Point mutations in a minibinder against YigI

The target is the medium/long-chain acyl-CoA thioesterase YigI.

Target sequence: MSDGSYLRSQPDEKYLIRDETGTQTLIGYVVDVSDGVHGRCYLDVGPQHTNRHNVLHGGVATCMLDNACGCTGSLTVDPSGRAPFLTVSMTTHFIAPGRPGRVWATGTVKGGGRSILYIDAVLEHEDGTVIATSTGVFKRVPQEKLT

Starting binder sequence: MTIEEALAAIEGKSPALQRVAFARFAHENGLGEEREQVIKEIDEAGSDDAVGEIITAYLRRKQRQ

Backbone model:
């Protein structure tokens, strides 16, 4: 019954966060909170994201993984995906070159307490080819401390 | 996810994974307002041990409705 369109179609716009921060606008990734538990973001990789050999910059890949983790942490407490989390530490493994086209980063909570979460993420091409993985430690920031 | 499945998913888990199970339950059942109240109660309690206790108490109250 699945026609596979959910993997190739535009995500539902009401669950997308676009251009919320200067970093998001600069890089161009879009946050997707539709899963409710796994935070995701996608980027349409183009020349502004790649080196002279059309390979996705490792820093951009890391930014996507970090954002997917932060969104994943946020979803544990806020369905909007906007509860603030800080990256404490993060390790990235680059497995295959990222190429032009749409890529997705997806976070998964692995454990933690009330405030400190251990979150892994995977960056993939739409065909499921893994570009990079990460593991990290993330901390919830109480809302009153952000201002 | 059913209430029984959510109760089972929380048992023996770390507080972070208890929050994940509850988030999935609330998301799948359209319980945004109730989720917000439970999250506020968890935040006010301020302890790791309270996470599972508060979520379990909520689920058992819901089960009796």
């Amino acid at each position: 019954m699945s026609d596979g369109s959910y993997l190739r179609s535009q995500p539902d716009e009401k669950y997308l966060i676009r251009d919320e921060t200067g970093t998001q606008t600069l890089i161009g990734y879009v946050v997707d909170v539709s899963d409710g538990v796994h935070g995701r973001c996608y980027l349409d990789v183009g020349p502004q994201h790649t080196n002279r050999h059309n390979v996705l910059h490792g820093g951009v890949a890391t930014c996507m993984l970090d954002n997917a983790c932060g969104c994943t942490g946020s979803l544990t407490v806020d369905p909007s995906g906007r509860a603030p989390f800080l990256t404490v530490s993060m390790t990235t493994h680059f497995i295959a070159p990222g190429r032009p086209g749409r890529v997705w980063a997806t976070g998964t909570v692995k454990g933690g307490g009330r405030s400190i979460l251990y979150i892994d993420a995977v960056l993939e091409h739409e065909d499921g080819t893994v570009i990079a993985t990460s593991t990290g430690v993330f901390k919830r920031v109480p809302q009153e401390k952000l201002t | 996810m059913t209430i029984e499945e959510a109760l089972a998913a929380i048992e023996g888990k770390s507080p972070a994974l208890q929050r994940v199970a509850f988030a999935r339950f609330a998301h799948e059942n359209g319980l945004g307002e109730e989720r917000e109240q439970v999250i506020k109660e968890i935040d006010e309690a301020g302890s790791d041990d309270a996470v599972g206790e508060i979520i379990t108490a909520y689920l058992r109250r819901k089960q009796r409705q």

Nothing here is measured; all structures and effects on binding are a model's predictions.

Round 1 tries aspartate in place of the binder's Ser14; predicted binding to the target rises. Serine, in the loop before helix 2, hydrogen-bonds to the backbone of target Gly112. Aspartate keeps that bond and also rests against target Gly111, so a closer fit to this glycine-rich stretch may explain the gain. The variant becomes the current lead.

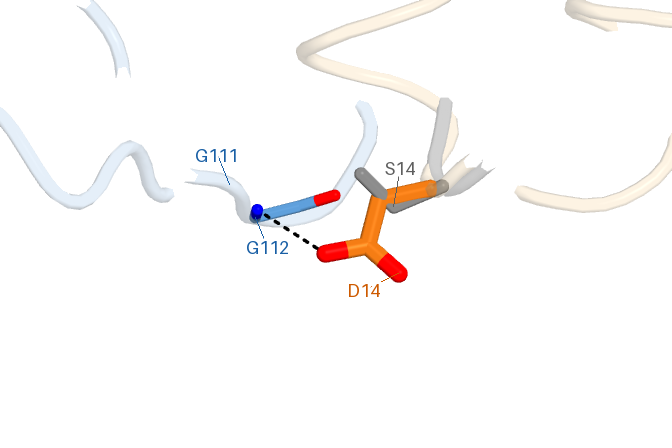
Aspartate (orange) in place of binder Ser14 (gray), with target Gly111 and Gly112 (blue). These views use one predicted model apiece and draw its polar contacts as dashes; some don't hold up in repeat predictions, and the text doesn't count them.

In round 2, the model says that aspartate in place of Glu4, in binder helix 1, leaves the interface about as strong as before. Neither side chain makes lasting contact with the target, and the charge is conserved. The current lead keeps Glu4.

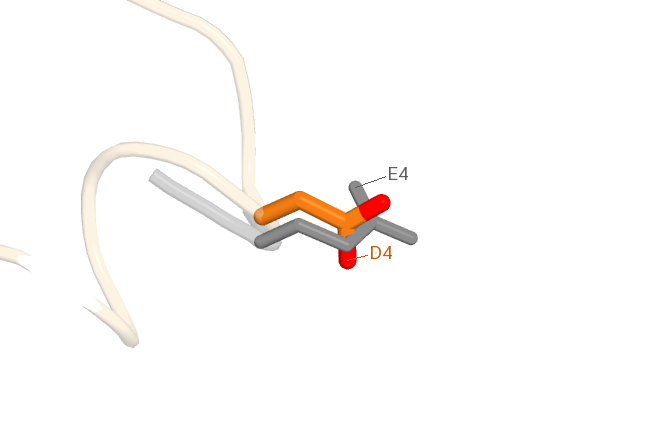
Aspartate in place of binder Glu4, with no target residue near enough to draw.

Round 3 examines tyrosine in place of Arg24, in binder helix 2. Predicted binding is greatly diminished. Both residues lie against target Val37, and binder Arg19 no longer sits near the like charge of target Arg114, so the contacts do not explain the loss. Arg24 stays.

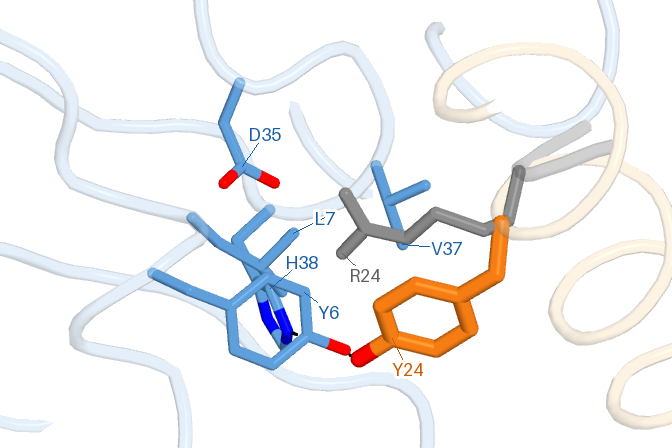
Tyrosine in place of binder Arg24, with target Tyr6, Leu7, Asp35, Val37 and His38.

With glutamine in place of Arg19 in round 4, the binder's hold is expected to tighten. The arginine, on helix 2, contacts target Thr76 and Val77 but brings its positive charge close to target Arg114 and Arg140. Neutral glutamine only grazes Thr76, Val77 and Arg114, while binder Asp43 gains a salt bridge to Arg114. The better charge balance probably outweighs the lost packing. Gln19 joins Asp14 in the current lead.

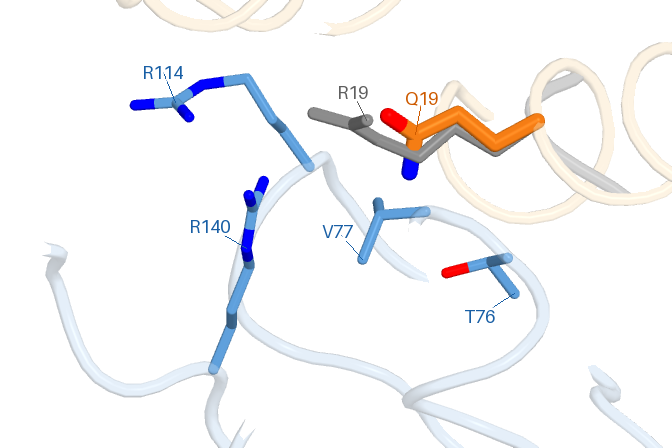
Glutamine in place of binder Arg19, with target Thr76, Val77, Arg114 and Arg140.

The round 5 variant has glutamine in place of Arg35, in binder helix 3; computed affinity falls far below that of the current lead. Arginine hydrogen-bonds to the backbone of target Leu75 and leans on target Pro79. With glutamine, the binder docks differently and this residue merely brushes target Tyr118, which suggests that the long arginine helps fix the orientation. The mutation is dropped.

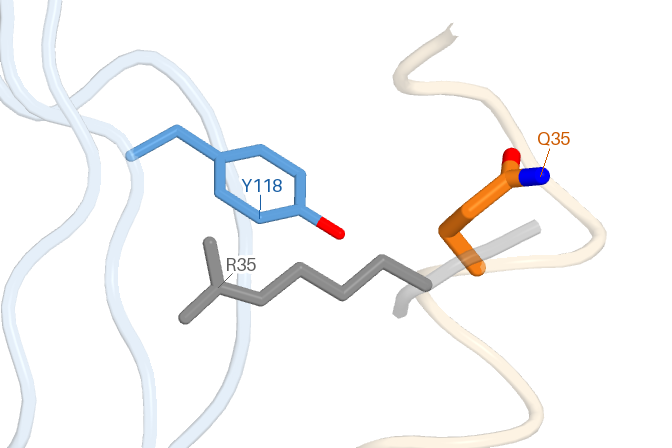
Glutamine in place of binder Arg35, with target Tyr118 and the old binder overlaid on the new pose.

Round 6 tries glutamate in place of Pro15, at the start of binder helix 2; binding drops, according to the model. Proline sits against target Gly113. Glutamate keeps this contact and adds a main-chain hydrogen bond with target Gly112, so the cost may lie outside the contacts, perhaps in the loss of proline's rigidity. Pro15 is retained.

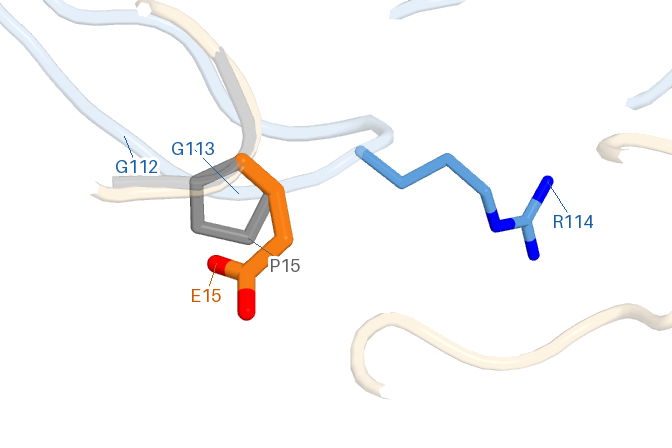
Glutamate in place of binder Pro15, with target Gly112, Gly113 and Arg114.

In round 7, the model finds that lysine in place of Glu36, in binder helix 3, leaves interface strength essentially intact. Neither residue steadily engages the target, which probably makes the charge reversal tolerable. Next door, binder Arg35 trades its contact with target Pro79 for a hydrogen bond to the backbone of target Thr76. The current lead is unchanged.

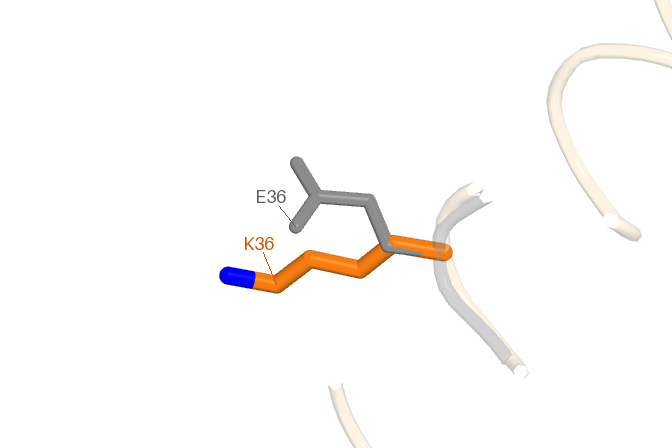
Lysine in place of binder Glu36, with no target residue close enough to show.

Round 8 examines leucine in place of Ala16, in binder helix 2. Predicted binding is sharply reduced. Alanine nestles against target Gly111 and Gly112, and its backbone hydrogen-bonds to that of Gly112. With leucine, the model cannot place the binder reliably, plausibly because the two backbones approach too closely to admit a larger side chain. Ala16 stays.

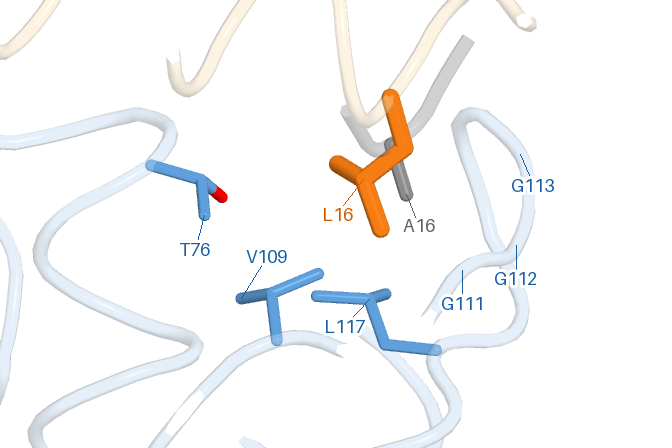
Leucine in place of binder Ala16, with target Thr76, Val109, Gly111 to Gly113 and Leu117.

With glycine in place of Asp48 in round 9, the binder's grip is expected to stay about the same. The aspartate, on helix 4, hydrogen-bonds to the backbone of target Arg114, a residue that glycine hardly reaches. A new main-chain hydrogen bond between binder Ala16 and target Gly113 may compensate. The mutation is not carried forward.

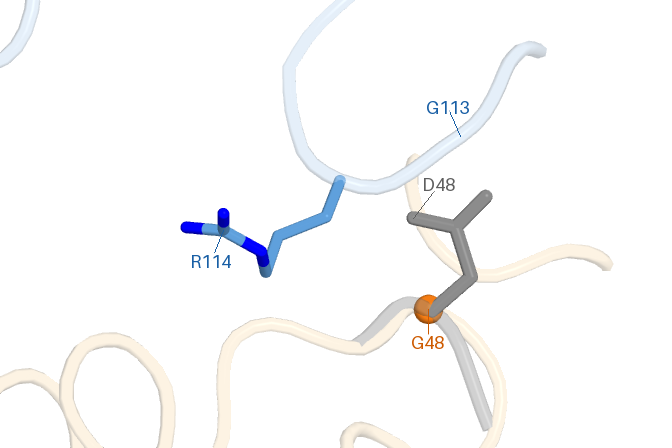
Glycine in place of binder Asp48, with target Gly113 and Arg114.

The round 10 variant carries arginine in place of binder Pro15; computed affinity decreases relative to the current lead. Arginine keeps the contact with target Gly113 and reaches target Arg114, bringing like charges together. Binder Asp43 exchanges its salt bridge to Arg114 for a backbone hydrogen bond, and binder Val51 loses contact with that residue. Repulsion may thus contribute, alongside the loss of proline. Pro15 is kept.

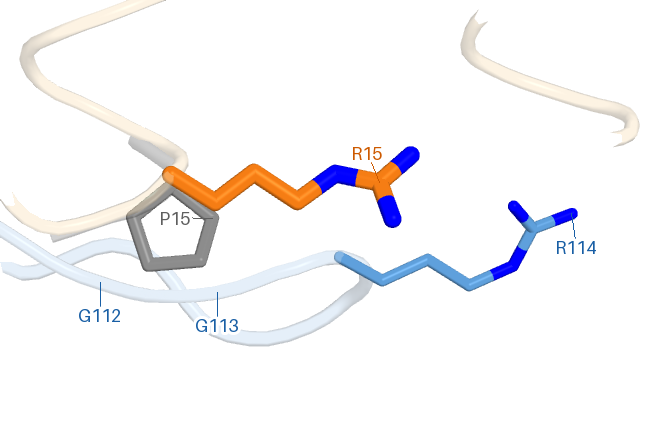
Arginine in place of binder Pro15, with target Gly112, Gly113 and Arg114.

Round 11 tries tyrosine in place of binder Pro15; modelled binding drops steeply. Like proline, tyrosine lies against target Gly113, and binder Asp48 even gains a salt bridge to target Arg114, so the contacts leave the drop unexplained. Since acidic, basic and aromatic replacements all lose ground, proline's compact, rigid ring is probably what matters. It remains in the current lead.

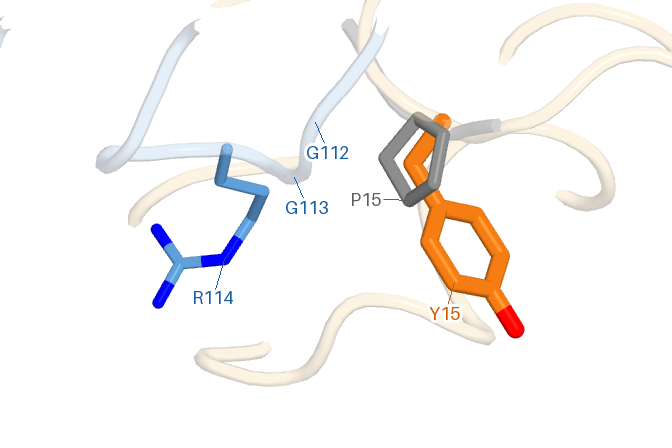
Tyrosine in place of binder Pro15, with target Gly112, Gly113 and Arg114.

In round 12, the model says that tryptophan in place of Ile39, in binder helix 3, weakens the interface. Isoleucine makes a hydrophobic contact with target Val77. Tryptophan keeps it and extends to target Arg140, while binder Arg35 picks up target Asp78. Despite the added contacts, the broad ring may fit less well than a branched aliphatic chain. Ile39 stays.

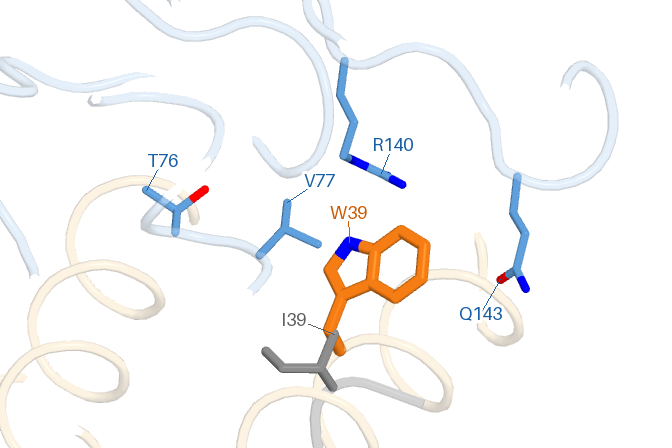
Tryptophan in place of binder Ile39, with target Thr76, Val77, Arg140 and Gln143.

Round 13 examines phenylalanine in place of Val20, in binder helix 2. Predicted binding is much diminished. Valine meets only target Val109, whereas phenylalanine also touches target Val37, His38 and Thr76. The wider contact may reflect crowding in a space suited to a small hydrophobic group. The mutation is set aside.

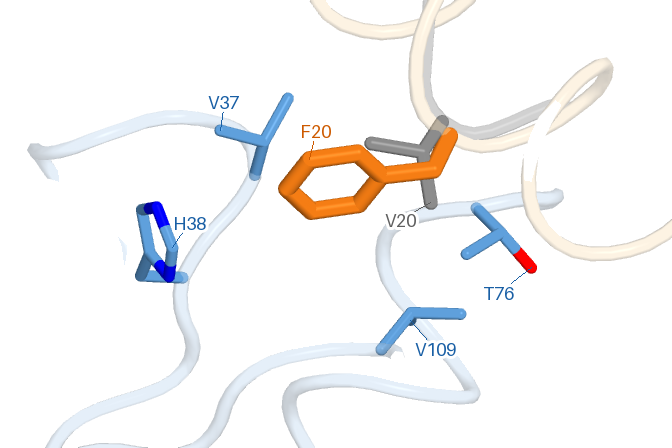
Phenylalanine in place of binder Val20, with target Val37, His38, Thr76 and Val109.

With glycine in place of Arg35 in round 14, the binder's hold is predicted to loosen greatly. Glycine has no side chain to take over arginine's contacts with target Leu75 and Pro79, and the model finds no dependable placement for the binder. Together with the glutamine result, this points to Arg35 as an anchor, and it is retained.

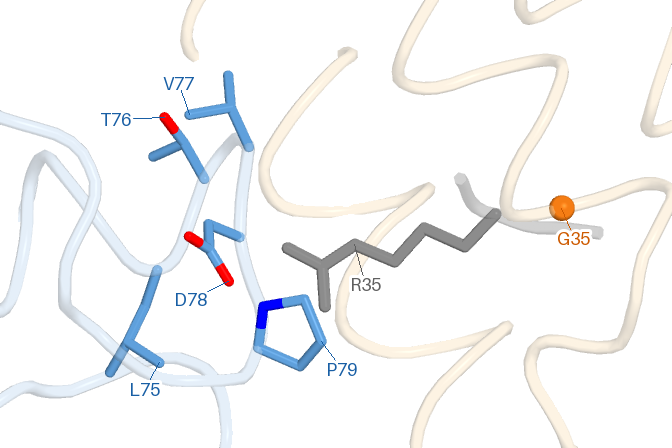
Glycine in place of binder Arg35, overlaid on the earlier design's pose, with target Leu75 to Pro79.

The round 15 variant has lysine in place of binder Asp48; computed affinity is lower than that of the current lead. The hydrogen bond to the backbone of target Arg114 disappears, and lysine forms no stable contact. Binder Ala16 gains the same bond to target Gly113 as with the tolerated glycine, so the likelier cause is positive charge near Arg114. Asp48 stays.

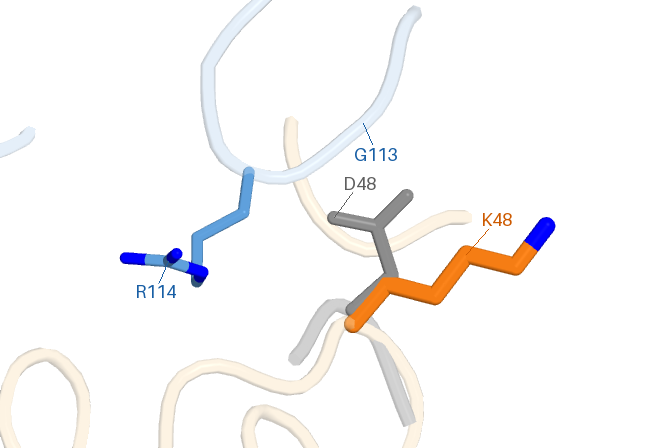
Lysine in place of binder Asp48, with target Gly113 and Arg114.

Round 16 tries tryptophan in place of binder Arg24; predicted binding falls. The contact with target Val37 persists, but binder His27 loses its hydrogen bond to the backbone of target Ser34. Tryptophan costs less than the smaller tyrosine, so size alone is not the explanation; arginine's flexibility or charge may suit the site. The mutation is not adopted.

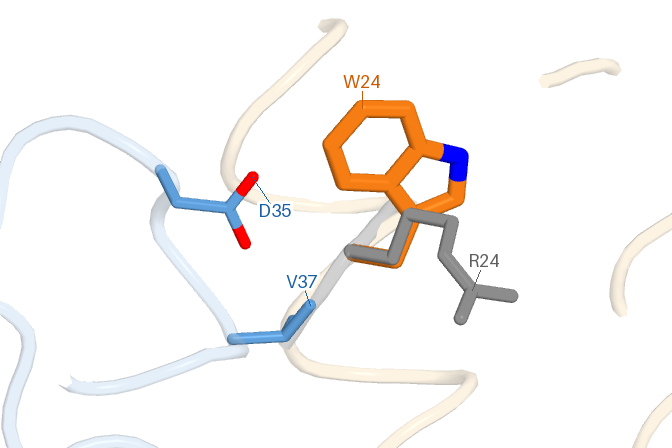
Tryptophan in place of binder Arg24, with target Asp35 and Val37.

The best design overall carries aspartate in place of Ser14 and glutamine in place of Arg19. It is predicted to bind far better than the starting design, and its interface is modelled with confidence.

Final binder sequence: MTIEEALAAIEGKDPALQQVAFARFAHENGLGEEREQVIKEIDEAGSDDAVGEIITAYLRRKQRQ

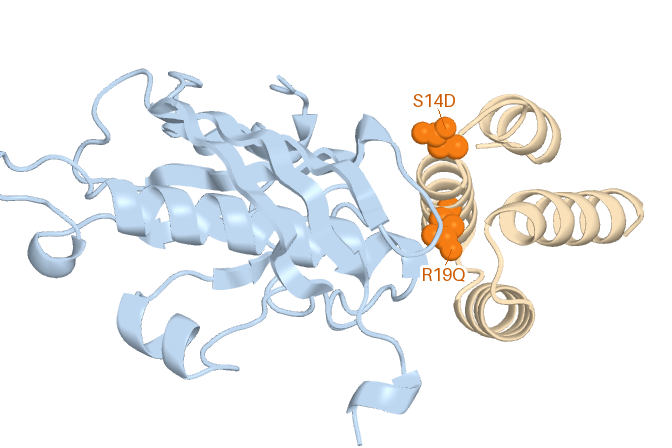
The final complex, with the target in pale blue, the binder in pale orange, and the binder's Asp14 and Gln19 side chains as orange spheres.

The predictions favor a binder that lies close along the target from Val109 to Gly113. On the binder, this means aspartate over serine at position 14, rigid proline at 15, small alanine at 16 and compact, hydrophobic valine at 20. They also favor arginine at 24 against target Val37, arginine at 35 to reach the backbone of target Leu75, and aliphatic isoleucine at 39 against target Val77. Binder Leu17 contacts target Val109 to Gly111, His27 hydrogen-bonds to the backbone of target Ser34 and Asp35, and Val51 rests on target Arg114, although these positions are not tested by mutation.

Around target Arg114 and Arg140, the predictions favor neutral or acidic binder residues: glutamine at 19, aspartate or glycine at 48, and the unmutated Asp43, which forms salt bridges to both arginines. The changes to avoid are positive charge near these arginines, replacement of binder Pro15 or Arg35, aromatic rings at binder position 24, and added bulk at 16, 20 or 39, even where a larger side chain touches more of the target.